# A minibinder against a Gemmata carboxypeptidase regulatory-like domain-containing protein

Target, possibly one domain of the full Gemmata protein: MNRLFSRLVLLSALLFASGCGGGPQFAEAEGTVTKGGAPLKNVRVEFWPQTDGPKSTGVTDEQGHYTLKSEDGRTVGAVVGAHTIVLKDLNLYGDKFLGRKAENMPTLNPGAKERFAKTYSDAAKTDLKKTVTAGEKNVINIEVK

Starting minibinder, 80 residues: SARERIERFLRDTADEARRLIRNAPPEKRERVLRELDEFIRDIMRPYEKHPEKAEELLKYLEYNGEGSNLLYEVMRIIGA

Predicted starting complex, target first:
């Protein structure tokens, strides 16, 4: 009788360890995107975690400043750990390709010129690597060539 | 033609994704196949509505590395 009671207690303790079954840890992250020290507005910044977990994204403002949220918009910040950084120039194309059901075709904006190399837009080719640290507000500044 | 080039792009990307997951666990293979199916639909849907813009779609896909980015995501899912 006591042996059955002990096993039930252990099972109950495992059921209360819900933190082990939760998703990845997030931390707040923000920063700037610059070229030659000048801010780049209207740049989509994507943080691709090297571990499993959702990507986080933001778009730079007039001061080149971005803040990150998970790709679905539900969680502030980015997954803790190492990230590959992808940049997409929203000045180069009109309305961005929105969602899985978007009907808008991306088009080149008239007169738009490349502001940074297209290799920054490719996760396999970008050399931008940054780390998000737990327990702090991360300021992650990105300078492009 | 632009249609043939888009279809070849999708086929080549899909073939490489299937090659990468050949030895992955079944649940990761299923996740990748769902991602691949969504990727194909997201490109085909606007193309079918606006086939006259096929060349612009190709430029967008190539410029932003959309094929390479999908394959990178596949590698991330399988942990390679």

In the starting model, binder helices 2 and 3 lay against a target stretch bearing Tyr93, Phe97, Met105 and Pro106, with Arg100, Glu103 and Lys118 supplying nearby charges. Binder helix 4 covered target Trp48 and the segment from Ser121 to Ala124.

All structures and outcomes here were predicted by computation, and none was tested experimentally. Each step mutated the incumbent, the best design so far, and was compared with it. Mutated residues always belong to the binder, and their contact partners to the target.

## Helices 2 and 3 and the adjoining loops

Step 1 was Y47F/K49S. Tyr47 had grazed target Met105, and Lys49 had formed a salt bridge with Glu103. The pair ranked far lower and was dropped. The variant could not be placed reliably, leaving it unclear whether the missing hydroxyl or the missing charge mattered.

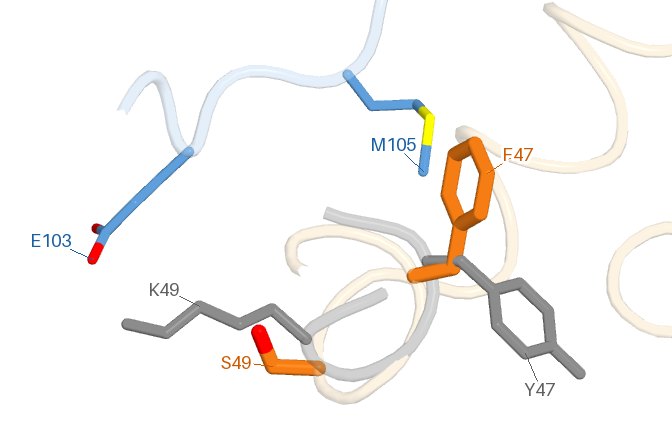
Y47F/K49S laid onto the earlier pose near target Glu103 and Met105, with old side chains gray, new ones orange and target residues blue. Only one of the repeated predictions is pictured each time, with dashes for its possible hydrogen bonds; some don't hold up in repeat predictions, and the text doesn't count them.

Step 2, K53E/Y63D, replaced a lysine resting on target Met105 and a tyrosine that touched Leu92, Tyr93 and Lys118 and hydrogen-bonded to Glu114. It came out ahead in the prediction and became the incumbent. Glu53 formed a salt bridge with target Lys96, while Asp63 hydrogen-bonded to Tyr93 and lay against Lys118. Both acids plausibly suited the neighboring lysines, though their contributions could not be separated.

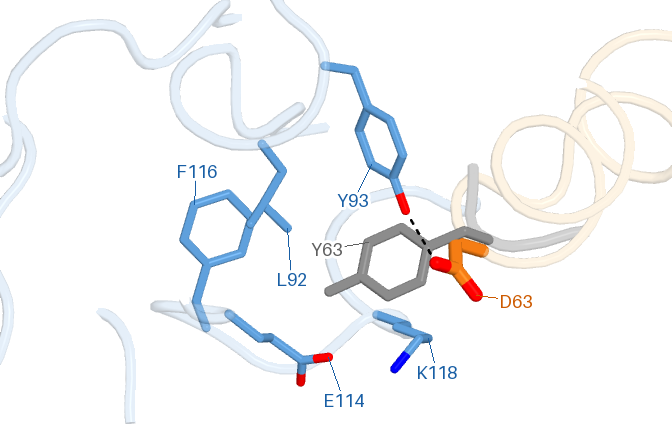
Y63D among target Leu92, Tyr93, Glu114, Phe116 and Lys118.

Step 3 introduced E38I/G65A. Glu38 by then only brushed target Arg100, as Gly65 did Asp122. The calculation favored the pair, and both mutations were carried forward. Ile38 packed against Arg100 and Ala65 against Asp122, while binder Asp63 gained a salt bridge to target Lys118. The alanine may have filled a small gap and stiffened its loop.

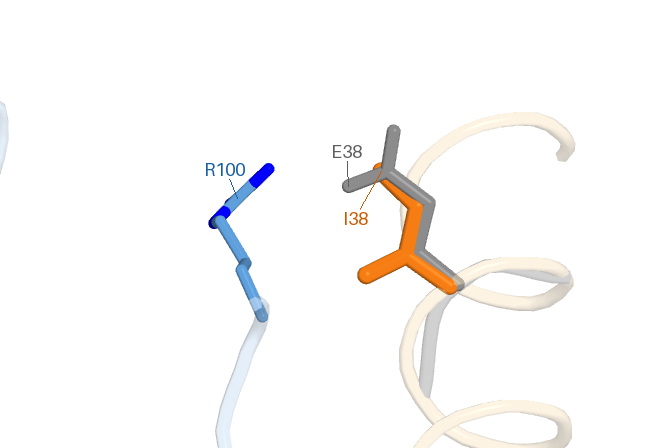
E38I beside target Arg100, with the old binder laid onto the new pose.

## Helix 3 and the start of helix 4

Step 4 tried L61Q/S68L. Leu61 had lightly touched target Leu98, and Ser68 had hydrogen-bonded to Asp122. The variant ranked far worse and was discarded. No dependable pose emerged. A leucine side chain cannot hydrogen-bond to a carboxylate, and glutamine may have disturbed the binder's own packing.

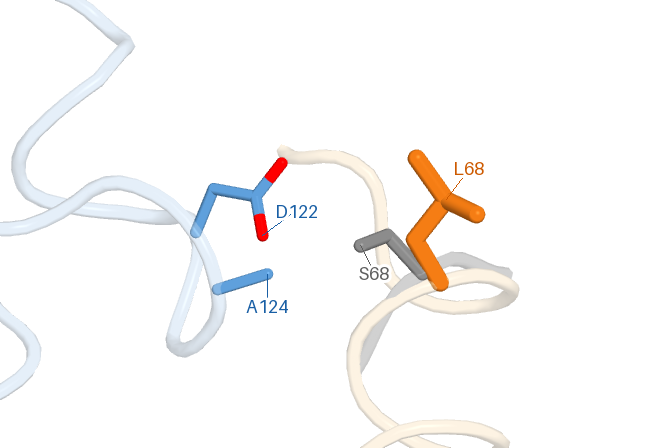
S68L laid onto the earlier pose near target Asp122 and Ala124.

Step 5, I38M/K59Y, changed the isoleucine on target Arg100 and a lysine close to the like-charged Lys118. It was predicted to be harmless but no better, so the incumbent stayed. Tyr59 packed against target Tyr93, while Met38 found no lasting partner. A gain may have offset a loss, or neither contact mattered much.

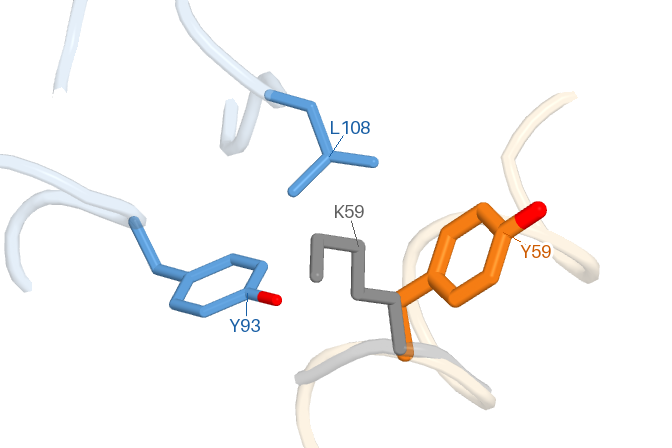
K59Y with target Tyr93 and Leu108.

Step 6 was E56F/A65I. Glu56 had skimmed target Pro106, Thr107 and Leu108, and Ala65 had rested on Asp122. The pair was strongly disfavored and set aside. Phe56 reached Leu108 and Pro110, but the pose shifted, Ile65 made only glancing contacts, and packing on target Met105 and Pro106 was lost. Either bulky residue could have displaced the binder.

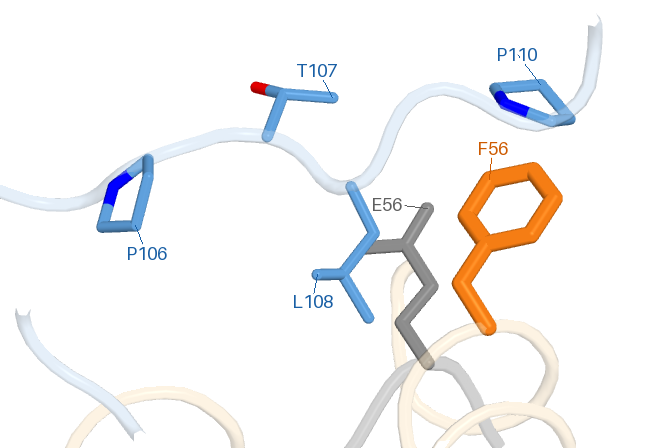
E56F with target Pro106, Thr107, Leu108 and Pro110.

Step 7, D63A/A65G, altered the aspartate bonded to target Tyr93 and Lys118 and the alanine against Asp122. It came out far behind the incumbent. Ala63 kept only packing on Tyr93, and Gly65 scarcely reached Asp122. Lost polar bonds, a looser loop or both were likely responsible.

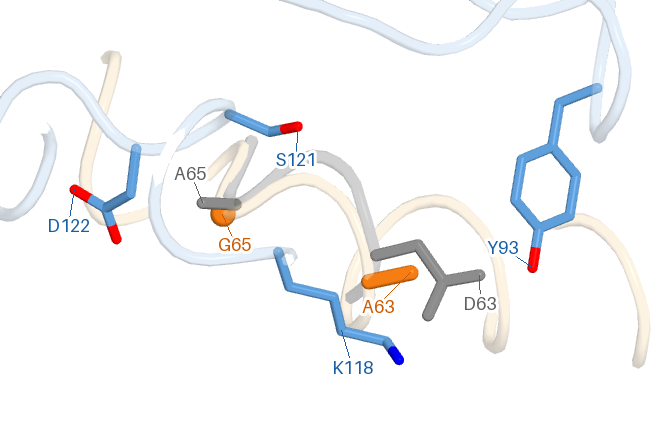
D63A/A65G with target Tyr93, Lys118, Ser121 and Asp122.

Step 8, R34P/D63H, changed the same aspartate along with Arg34, which had no consistent target contact. It ranked about level and was not adopted. His63 packed against target Leu92, Tyr93, Glu114 and Lys118, and binder Pro46 gained contact with target Phe97. Broader packing apparently could substitute for the aspartate's polar bonds.

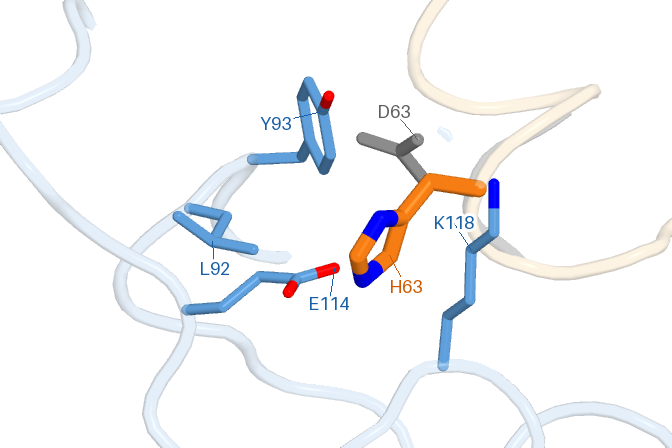
D63H among target Leu92, Tyr93, Glu114 and Lys118.

## Around target Trp48 and Tyr93

Step 9 tested N64D/Y72R. Asn64 had touched target Lys88, while Tyr72 had covered Trp48, Ala123 and Ala124 and hydrogen-bonded to Thr84. The pair was predicted to be very harmful and was dropped. Arg72 retained the packing without the hydrogen bond, Asp64 left Lys88, and the shifted binder lost contacts with target Met105 and Pro106. An aromatic ring may suit Trp48 better than a flexible charged chain, although N64D could also have caused the shift.

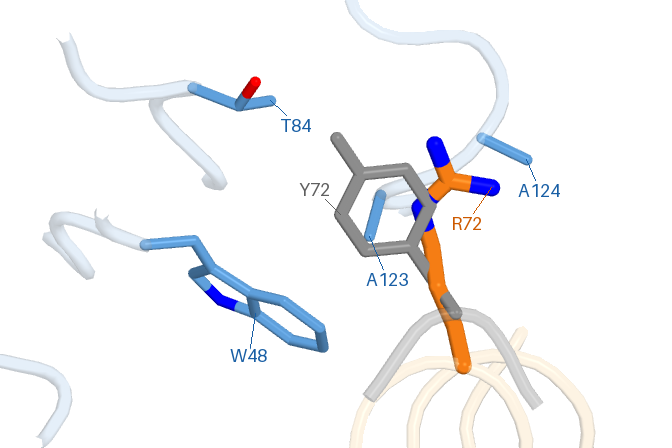
Y72R with target Trp48, Thr84, Ala123 and Ala124.

Step 10 was Y60F/N69K. Tyr60 had nestled among target Tyr93, Phe97, Leu98 and Pro106. Asn69 had lain on Trp48 and hydrogen-bonded to the backbone of Ser121 and Ala123. The variant ranked far below the incumbent and had no reliable pose. Lysine probably could not reproduce the short amide's bonding geometry, but the lost tyrosine hydroxyl may also have counted.

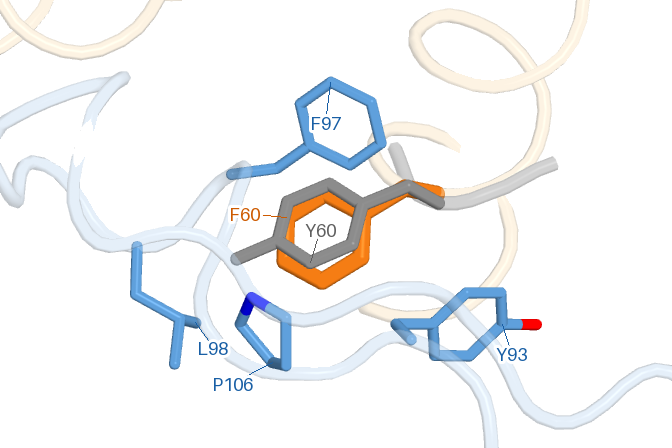
Y60F among target Tyr93, Phe97, Leu98 and Pro106.

Step 11, E66Y/Y72W, replaced a glutamate salt-bridged to target Lys88 and the tyrosine on Trp48. The ranking hardly moved, and the incumbent remained. Tyr66 packed on Leu98, and Trp72 on Trp48, Thr84, Ala123 and Ala124. Binder Arg76 traded target Pro49 for Gln50 and Asp52. This suggested that another aromatic could serve at position 72, and that the Lys88 bridge was replaceable.

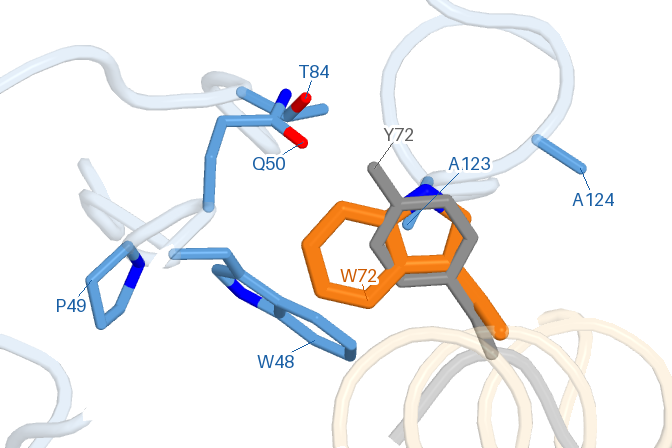
Y72W with target Trp48, Pro49, Gln50, Thr84, Ala123 and Ala124.

Step 12 introduced E53Y/N69L. In the incumbent, Glu53 rested on target Met105, and Asn69 held the backbone of Ser121 and Ala123. The calculation strongly disfavored the pair, which was discarded. Its placement was uncertain. Leucine is close to asparagine in size but lacks the amide, again pointing to those hydrogen bonds without clearing E53Y.

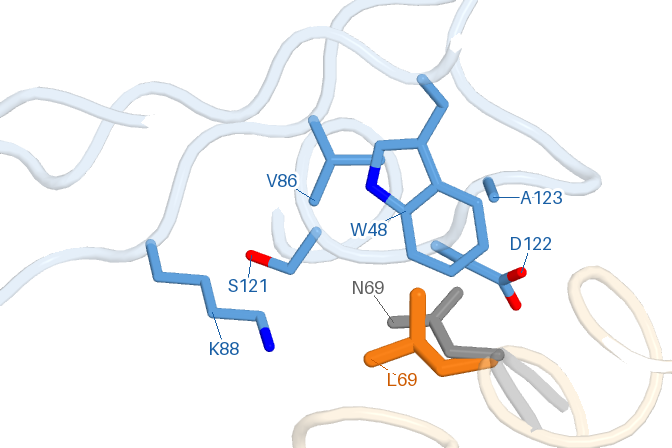
N69L laid onto the earlier pose near target Trp48, Val86, Lys88, Ser121, Asp122 and Ala123.

## Helix 2 and its neighboring helices

Step 13 was R34L/I38Y. Arg34 had lacked a steady partner, and Ile38 had leaned on target Arg100. The variant came out far behind and was not kept. Neither new residue held a target contact, and the binder shifted, losing packing on Met105 and Pro106. Since methionine had been tolerated at position 38 without touching Arg100, the ring's bulk seemed a likelier cause than that lost contact.

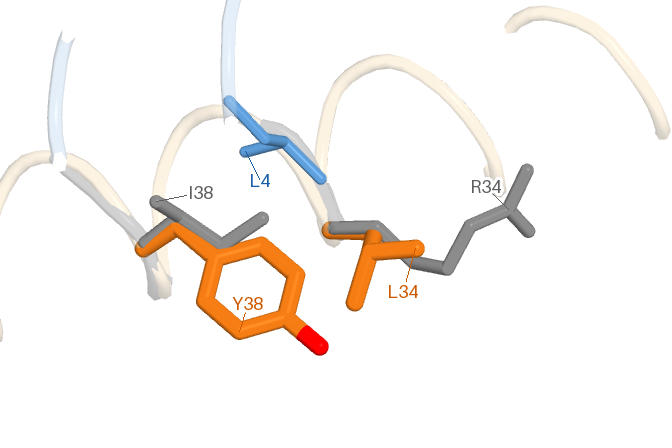
R34L/I38Y with target Leu4, the old binder laid onto the new pose.

Step 14, R31Q/A54S, changed an arginine salt-bridged to target Asp52 and an alanine with no regular target contact. It ranked far worse than the incumbent. The binder adopted a different pose in which neither new residue engaged the target steadily. The bridge may have helped set the orientation, or serine may have unsettled helix 3.

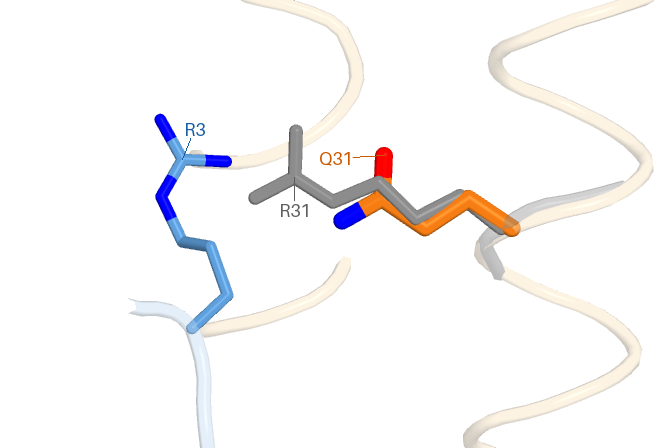
R31Q with target Arg3, the old binder laid onto the new pose.

Step 15 tried K49L/E73P. Lys49 had only grazed target Glu103, and Glu73 had brushed Trp48 and Lys55. The pair was predicted to be very harmful and was dropped. No trustworthy pose resulted. Such faint contacts did not explain the outcome, but proline could have broken helix 4.

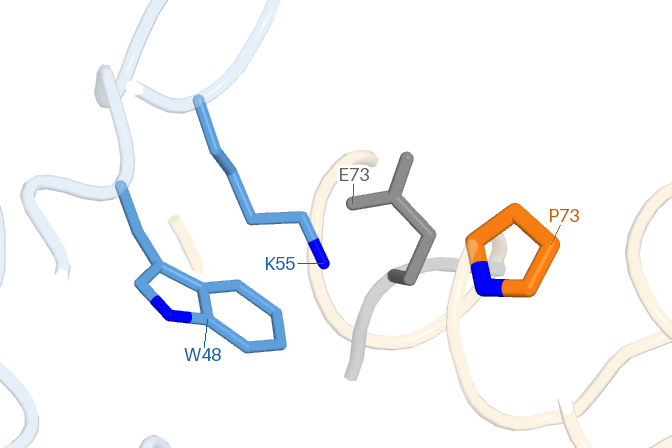
E73P laid onto the earlier pose near target Trp48 and Lys55.

Step 16 was D42N/L57I. Asp42 had touched target Gly99 and hydrogen-bonded to the Arg100 backbone, while Leu57 had packed against Leu98 and Met105. The variant ranked far lower and was set aside. The pose changed, and both positions lost their contacts. Although these mutations look conservative, a neutral amide may accept the backbone hydrogen bond less well, and a β-branched side chain may fit differently.

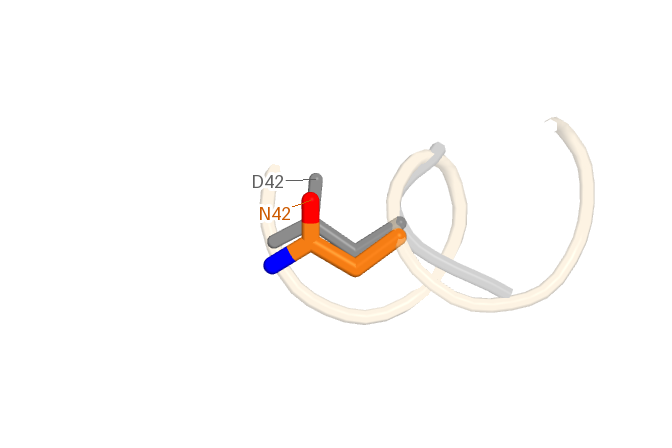
D42N with the old binder laid onto the new pose and no target residue close enough to draw.

## The whole interface

The best design came from step 3. It carried E38I/K53E/Y63D/G65A and ranked far higher than the start in the prediction.

Final sequence: SARERIERFLRDTADEARRLIRNAPPEKRERVLRELDIFIRDIMRPYEKHPEEAEELLKYLEDNAEGSNLLYEVMRIIGA

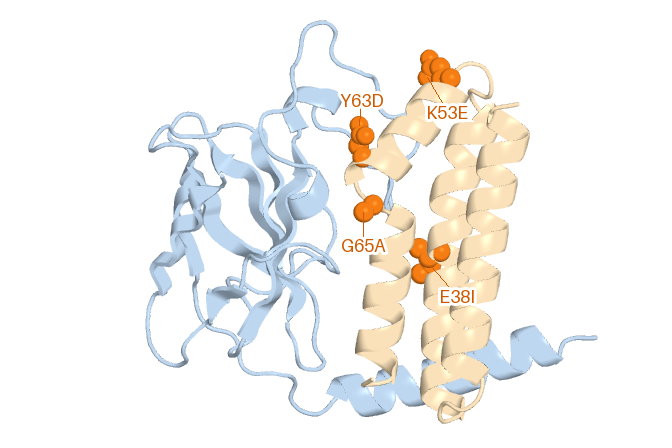
The final complex, with the target pale blue, the binder pale orange and side chains that differ from the start as orange spheres.

Because mutations came in pairs, preferences at single positions remained inferences. The predictions favored a binder spanning two patches. At one, binder Leu57 and Tyr60 supplied nonpolar and aromatic packing against target Tyr93, Phe97, Leu98, Met105 and Pro106, while binder Asp42 held the nearby backbone. At the other, around target Trp48, they favored a short amide at binder position 69, tyrosine or tryptophan at 72, and a small hydrogen-bond donor at 68 facing target Asp122.

Elsewhere on the binder, the calculation favored alanine at 65, aspartate or histidine at 63, and arginine at 31 opposite target Asp52. Positions 59 and 66 tolerated tyrosine, and 38 accepted isoleucine or methionine. The predictions argued against removing the side chains that bonded to target backbone from 42 and 69, placing a ring at 38 or bulk at 65, and putting proline within helix 4.